User: What surface does this minibinder cover on its target, a GP-PDE domain-containing protein from Pseudomonadota?

Target: MSARTTLQSFDWRTLAIARKIAPEIETACLTSEDSNFDTVKPDASGRSPWHAGLTFAEYVGSVPKLVEAAGCAVWSANAPSLTKARIDEAHALKLKVLAWTVNDRAEMSRLIDLGVDGLITDYPDRLGKLLEERGIRWR

Starting binder: QSILEIFKNRFPSKKHAPALLFKDISSPAPVYFKDGKYVIEIDDGKSIEKKSFKEFSEALKWFKN

Co-folded model of the target and the binder:
Amino acid sequence: MSARTTLQSFDWRTLAIARKIAPEIETACLTSEDSNFDTVKPDASGRSPWHAGLTFAEYVGSVPKLVEAAGCAVWSANAPSLTKARIDEAHALKLKVLAWTVNDRAEMSRLIDLGVDGLITDYPDRLGKLLEERGIRWR
Amino acid sequence: QSILEIFKNRFPSKKHAPALLFKDISSPAPVYFKDGKYVIEIDDGKSIEKKSFKEFSEALKWFKN
Repeated sequence: MSARTTLQSFDWRTLAIARKIAPEIETACLTSEDSNFDTVKPDASGRSPWHAGLTFAEYVGSVPKLVEAAGCAVWSANAPSLTKARIDEAHALKLKVLAWTVNDRAEMSRLIDLGVDGLITDYPDRLGKLLEERGIRWR
Repeated sequence: QSILEIFKNRFPSKKHAPALLFKDISSPAPVYFKDGKYVIEIDDGKSIEKKSFKEFSEALKWFKN
């Protein structure tokens, strides 16, 4: 069986287009809540320009609910924005959670313990060894 | 942070926003719009190859296959 293809973007407009024209491709909603690059914070109009017209306030200030409402199967978040509570909420909504970009082994271990479903890393060999040590299979 | 670099020039038209294509979690291929075409960059570890398409659907179909 071929590997599953996933399209990820901070701009959720392109994900909506992809779901329409290529529904066999899984979509991942990227979010960043870093102060230097924040895709969740609304602008003066009360909306985030990244989220295809969805508003954060409408979804009770919940990024997982916003991602689920956007139609994504995956929430791909900057690692510092993730907490156990947010990951648990995403899982209750049937979302997979990915963290990016995680290169430090101790951070990988911490995020695995929090329950992420995957990590995006510049060091896939390092991640692979850690997963093997823990008996974890992702995919 | 290569993910953030791809999105530095955010907010072209709705059709033209950049994205990342994955066949697995560890192998991203950026897709973006430049000079009237959709471009996918394939990095096989030795070189970066660019493939161009007139339509987004063509790029997606090519990458999937």

Reply: It covers the target's strand from Thr6 to Ser9, a neighboring helix carrying Ile17, Ala18 and Ile21, and an aromatic group of Phe10, Phe37 and Trp100. Binder Leu20 and Phe22 form backbone hydrogen bonds with that strand, while the binder's first helix meets the aromatics and its second meets the target helix. Every structure and binding effect described here is computed, not measured.

User: What does the first trial, L20M/L60M, do?

Reply: It is predicted to impair binding. Binder Leu20 starts out bonded to the backbone of target Gln8, and Leu60 rests against target Ala18, Ile21 and Ile25. Flexible methionine may fill that hydrophobic patch less snugly, but the variant has no reliable placement to check. Both mutations are dropped.

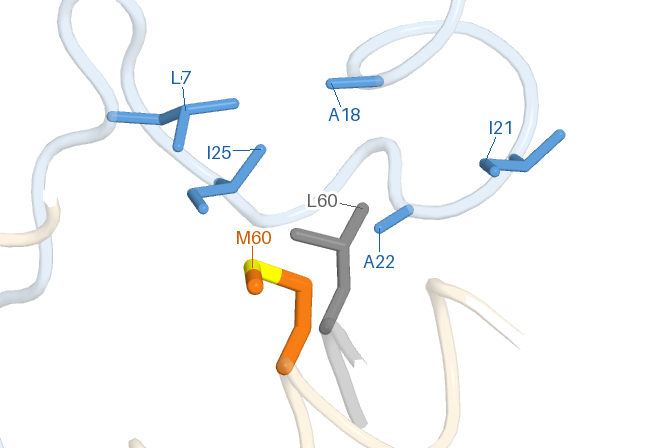
L60M near target Ala18, Ile21 and Ile25, with the old side chain gray, the new one orange and target residues blue. Each close-up shows one of several predicted models, with close polar atoms joined by dashes; only those that persist from model to model count as bonds in the text.

User: And A19L/L20M?

Reply: This is a far poorer predicted binder than the start. Binder Ala19 lies against target Ser9, right beside the backbone bond at position 20. Leucine could crowd the paired strands, though the variant's position is too uncertain to tell.

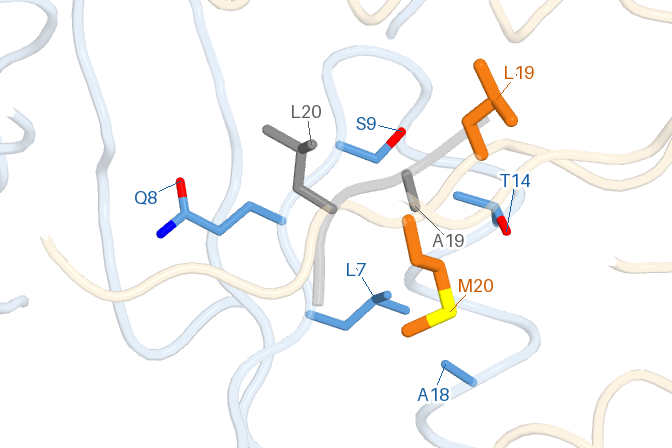
A19L/L20M laid onto the earlier pose, near target Leu7, Gln8 and Ser9.

User: How does F7Y/K14Q fare?

Reply: It is expected to hurt. Binder Phe7 touches target Phe10, whereas Tyr7 meets target Asp11 as the binder moves. Giving up an aromatic partner may outweigh binder Phe56's new contact with target Ala18. Position 14 makes no lasting contact either way.

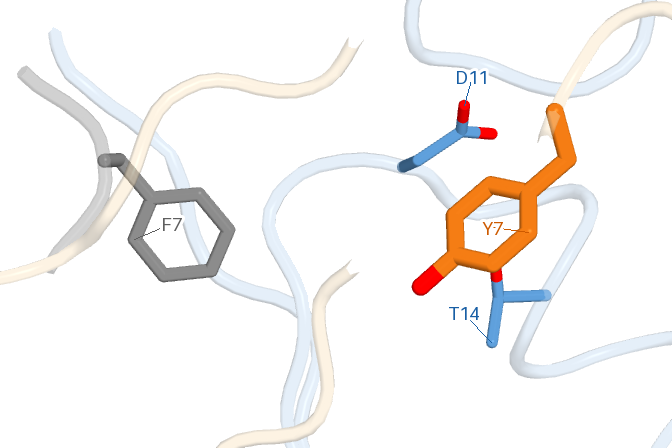
F7Y near target Asp11 and Thr14, with the old binder laid onto the new pose.

User: What about I3L/S13E?

Reply: The variant is expected to be a weaker binder. In the binder's first helix, Ile3 rests against target Phe10 and Trp100, while Leu3 meets target Ile17 in a different arrangement. Position 13 stays clear of the target, so the lost aromatic contacts are a possible cause.

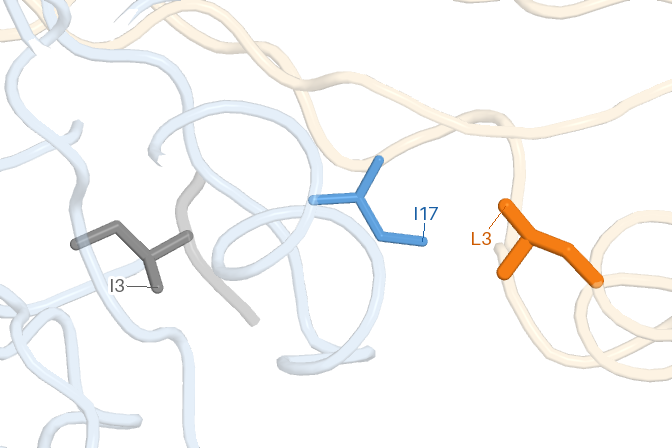
I3L near target Ile17, with the old binder laid onto the new pose.

User: And K14E/L60M?

Reply: Together they are predicted to impair binding. The charge reversal falls on a binder loop with no regular target contact, and methionine again replaces the leucine facing the target helix. The variant cannot be placed with confidence, so the cause stays open.

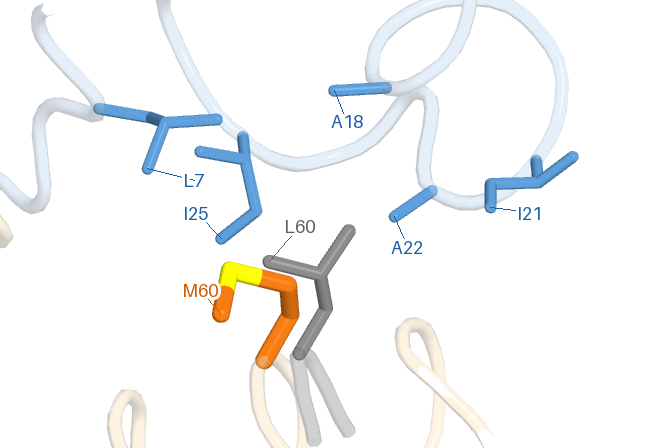
L60M beside target Ala18, Ile21 and Ile25.

User: What happens with L20M/F22S?

Reply: This pair is expected to help, and it becomes the best design so far. Binder Met20 and Ser22 keep the backbone bonds to target Gln8 and Thr6, although Phe22's contact with Gln8 goes. The binder moves, bringing its Ile25 against target Leu98 and taking its Phe56 off target Ile17. A smaller residue at 22 may let it settle better, but neither mutation is tested alone.

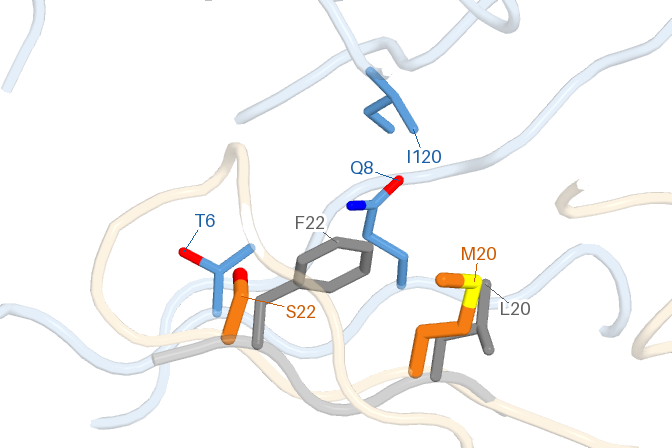
L20M/F22S near target Thr6, Gln8 and Ile120.

User: On that design, what does S26N/L60M do?

Reply: It gives a poorer predicted binder. Binder Ser26 only grazes target Leu119, while Asn26 hydrogen bonds to the backbone of target Leu119 and Thr121. However, Met60 trades target Ala18 and Ile21 for Leu7, keeping Ile25. The looser hold on the target helix may cost more than the new bonds return.

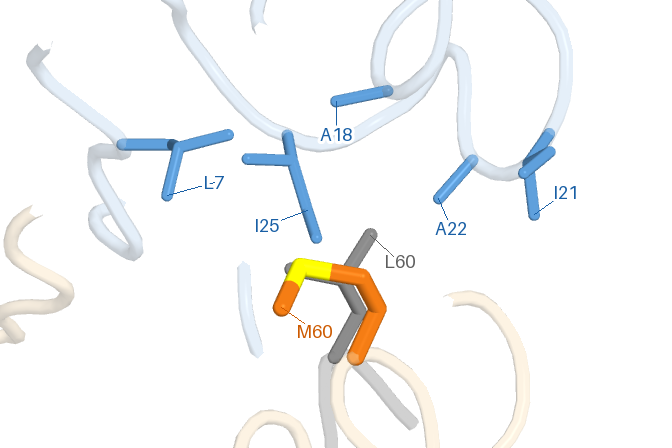
L60M among target Leu7, Ala18, Ile21 and Ile25.

User: How about Q1R/A19R?

Reply: These mutations are predicted to impair binding severely. Binder Gln1 has no stable contact, and Ala19 sits just within reach of target Leu7, Gln8, Ser9 and Thr14. A long, charged arginine may not fit there, though no dependable pose emerges to show it.

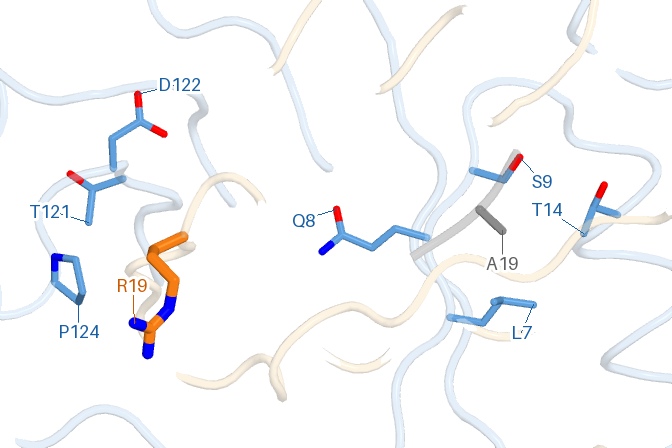
A19R laid onto the earlier pose, near target Leu7, Gln8, Ser9 and Thr14.

User: And S2E/P28T?

Reply: Predicted binding is about unchanged, so neither is carried forward from this trial. Binder Glu2 reaches target Ile17, which Ser2 does not, but binder Phe56 loses target Thr14. Position 28 merely swaps a glancing contact with target Ile120 for one with Gln8.

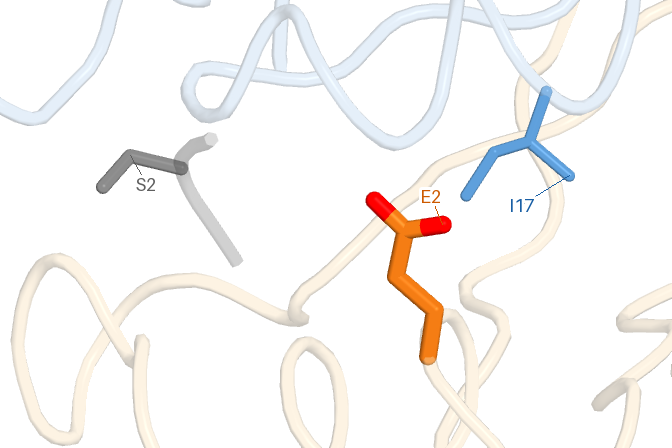
S2E near target Ile17, with the old binder laid onto the new pose.

User: What does A17L/K23D do?

Reply: It is expected to hurt a great deal. Binder Leu17 gains target Phe10 and Trp50, where Ala17 has no firm contact, and the binder picks up a backbone hydrogen bond to target Thr101. Position 23 skims target Ala3, Arg4 and Thr5 before and after. These contacts do not explain the loss.

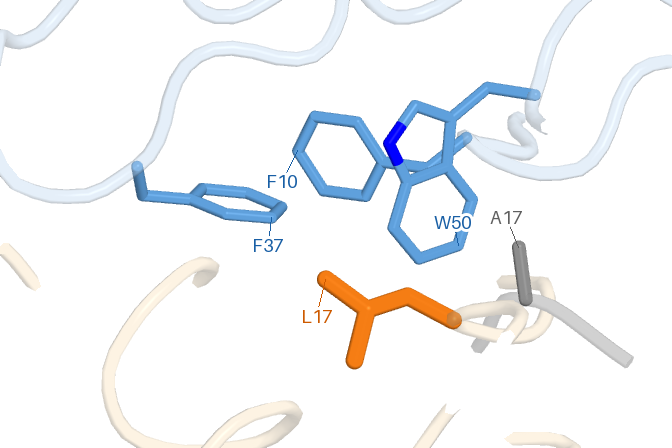
A17L near target Phe10, Phe37 and Trp50, with the old binder laid onto the new pose.

User: And L4P/K23R?

Reply: The result is a poorer predicted binder. Binder Pro4 reaches target Trp100, whereas Leu4 has no consistent partner in the best design so far, and Arg23 keeps lysine's faint contacts. Other contacts are gained too, so the interface offers no clear reason. Proline might strain the binder's first helix.

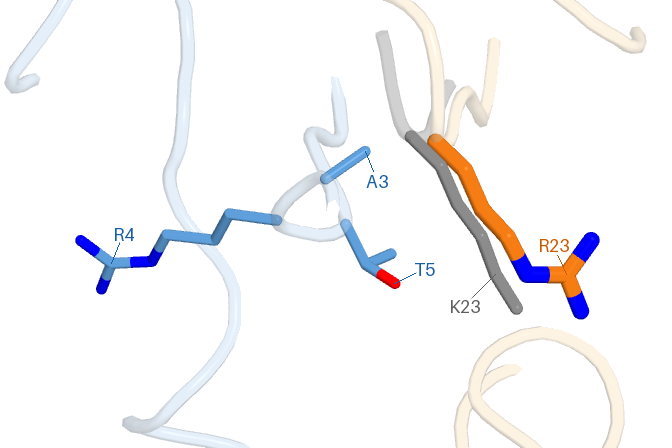
K23R near target Ala3, Arg4 and Thr5.

User: How does F11L/K64R compare?

Reply: It is expected to be a weaker binder. Binder Phe11 lies against target Trp50, a contact Leu11 loses as the binder moves. Arg64 preserves Lys64's salt bridge to target Glu24 but packs less against it. The missing aromatic contact is a plausible cost.

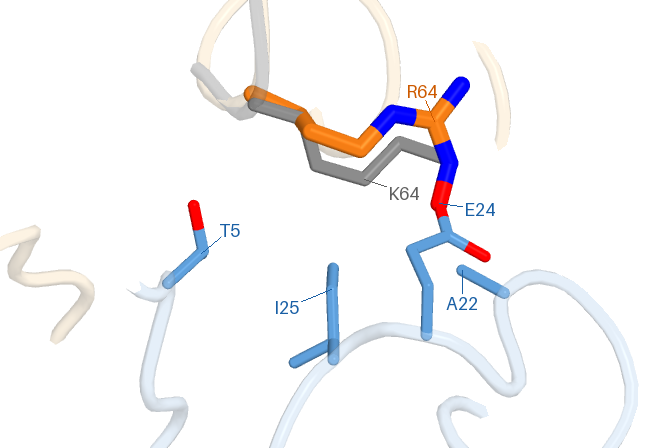
K64R near target Ala22, Glu24 and Ile25.

User: What about F7I/L21V?

Reply: This pair is predicted to impair binding. Binder Ile7 reaches target Phe10, which Phe7 no longer holds in this design, and Val21 keeps Leu21's contact with target Leu7. The binder moves and adds contacts elsewhere. The shorter valine may fill its space less well, but the contacts show no obvious loss.

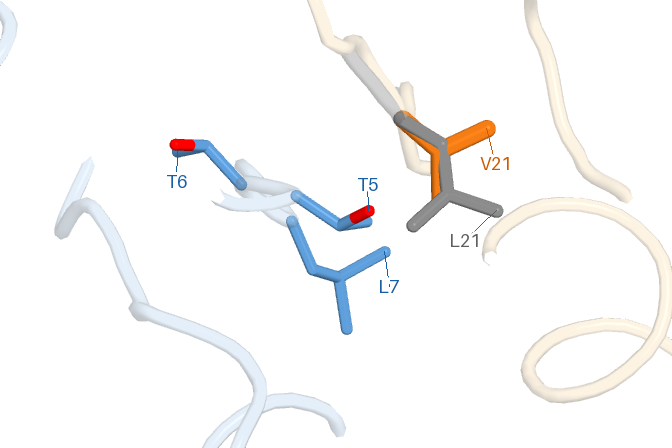
L21V beside target Thr5, Thr6 and Leu7.

User: And A19K/K64R?

Reply: That makes a far poorer predicted binder. Binder position 19 leaves the target's strand, with Lys19 forming a backbone bond to target Thr121 and touching Pro124 in a different docking arrangement. Arg64 still pairs with target Glu24. Along with the leucine and arginine variants, this suggests little room at 19, although each carries a second mutation.

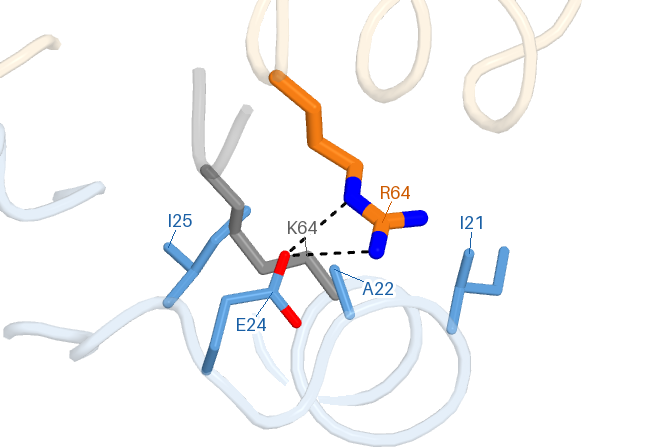
K64R near target Ala22 and Glu24, with the old binder laid onto the new pose.

User: What does F7D/L21Y do?

Reply: It is expected to hurt. The strand pairing slips by one residue: binder Ala19 and Tyr21 take over the backbone bonds to target Gln8 and Thr6 from Met20 and Ser22. Position 21 leaves target Leu7, binder Ile25 leaves target Leu98, and Asp7, like Phe7, finds no regular partner. The lost hydrophobic contacts may contribute.

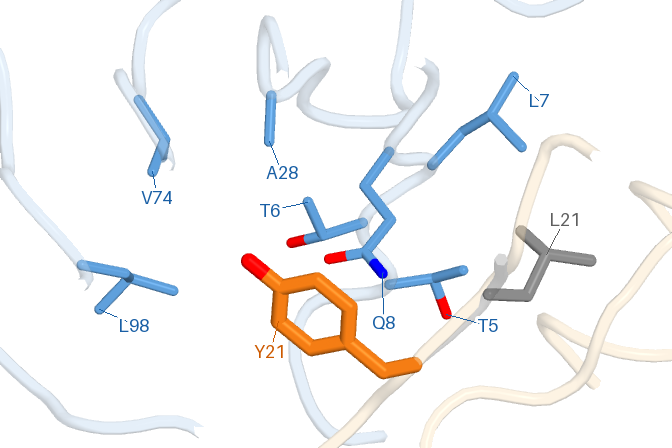
L21Y near target Thr6, Leu7 and Gln8.

User: And S2E/K64L?

Reply: These are predicted to improve binding, and both join the best design so far. Binder Leu64 gives up the salt bridge but lies against target Thr5 and Glu24, while Glu2 reaches target Ile17. Binder Ile6 and Arg10 also gain target Thr14 and Asp11. Since S2E made little difference alongside P28T, the nonpolar leucine may be what helps, but no variant isolates it.

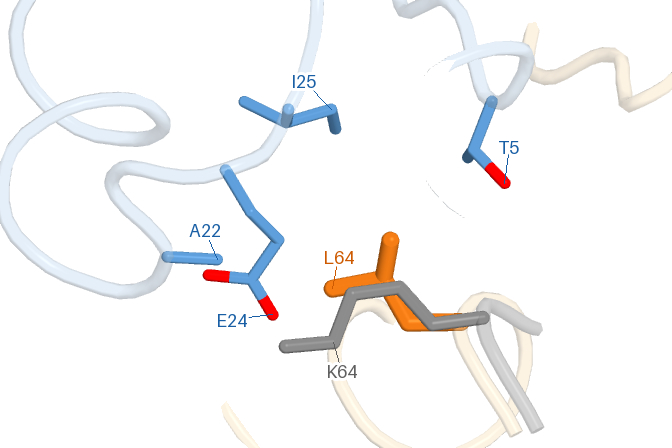
K64L near target Thr5, Glu24 and Ile25.

User: From there, how does I25G/S27T fare?

Reply: It is expected to be a much stronger binder, and becomes the best design so far. Binder Ile25 rests against target Leu98 and Arg139, whereas Gly25 just brushes target Pro124. Position 27 stays off the target. As the binder moves, its Phe11 gains target Trp50 and its His16 gains target Phe10 and Phe37, while its Ile6 and Ala17 lose contacts. A smaller, more flexible loop may allow better seating against the aromatics.

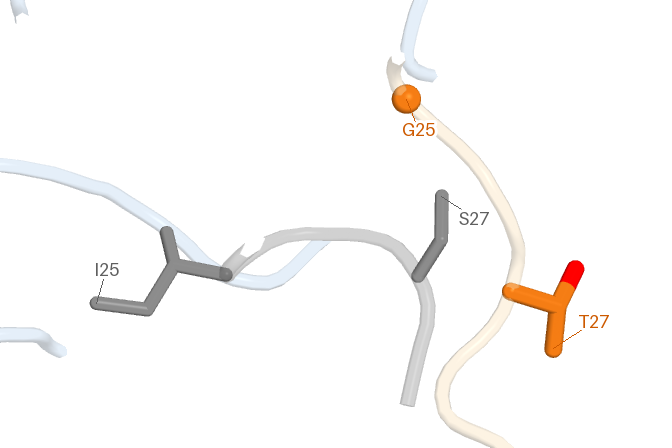
I25G/S27T with the old binder laid onto the new pose and no target residue close enough to draw.

User: What about I6V/F11L?

Reply: The pair is predicted to impair binding. Binder Ile6 leaves target Arg13, with Val6 turning up by target Pro124, Leu127 and Trp138. Position 11 exchanges target Asp11 and Trp50 for Leu30 and Trp100. The binder docks differently, and both F11L variants lose Trp50, hinting that the aromatic ring matters.

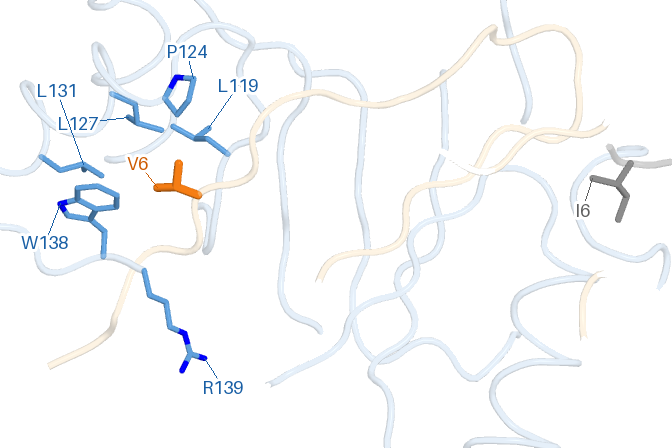
I6V near target Pro124, Leu127 and Trp138, with the old binder laid onto the new pose.

User: And L21I/L60Y?

Reply: They are expected to hurt badly. Binder Leu21 by now bonds to the backbone of target Thr6 and touches Gln8 and Ile120, while Ile21 contacts only target Leu7. Tyr60 keeps target Ala18 and Ile21 and adds Leu7, but the binder adopts another orientation. Branching at 21 or bulk at 60 could be disrupting the strand pairing.

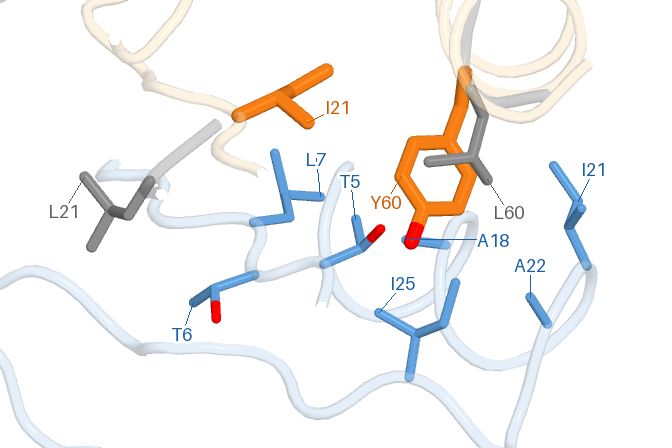
L21I/L60Y near target Thr6, Leu7, Ala18 and Ile21.

User: Which design comes out best overall?

Reply: The one carrying S2E/L20M/F22S/I25G/S27T/K64L, a far better predicted binder than the start, with a confidently modelled interface.

Its sequence: QEILEIFKNRFPSKKHAPAMLSKDGSTPAPVYFKDGKYVIEIDDGKSIEKKSFKEFSEALKWFLN

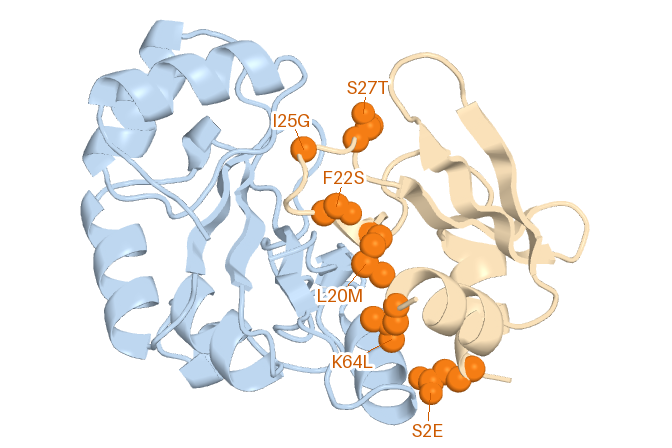
The final complex, with the target pale blue, the binder pale orange and side chains that differ from the start as orange spheres.

User: So what does this target want from a binder?

Reply: The predictions favor a strand that pairs with the backbone of target Gln8 and Thr6, here through a small Ala19 and through Leu21. Around it, they favor hydrophobic binder residues: Ile3, Phe56 and Leu60 against the target helix, Phe63 against target Leu7, and Leu64 against target Ile25. At the aromatic patch, binder Phe11 meets target Trp50, His16 meets target Phe10 and Phe37, and Arg10 forms a salt bridge with target Asp11. Small residues at binder positions 22 and 25 accompany predicted gains.

They disfavor large side chains at binder position 19, methionine or tyrosine at 60, leucine at 11, and valine, isoleucine or tyrosine at 21. Because the mutations come in pairs, these preferences are inferences, and added contacts alone do not ensure better predicted binding.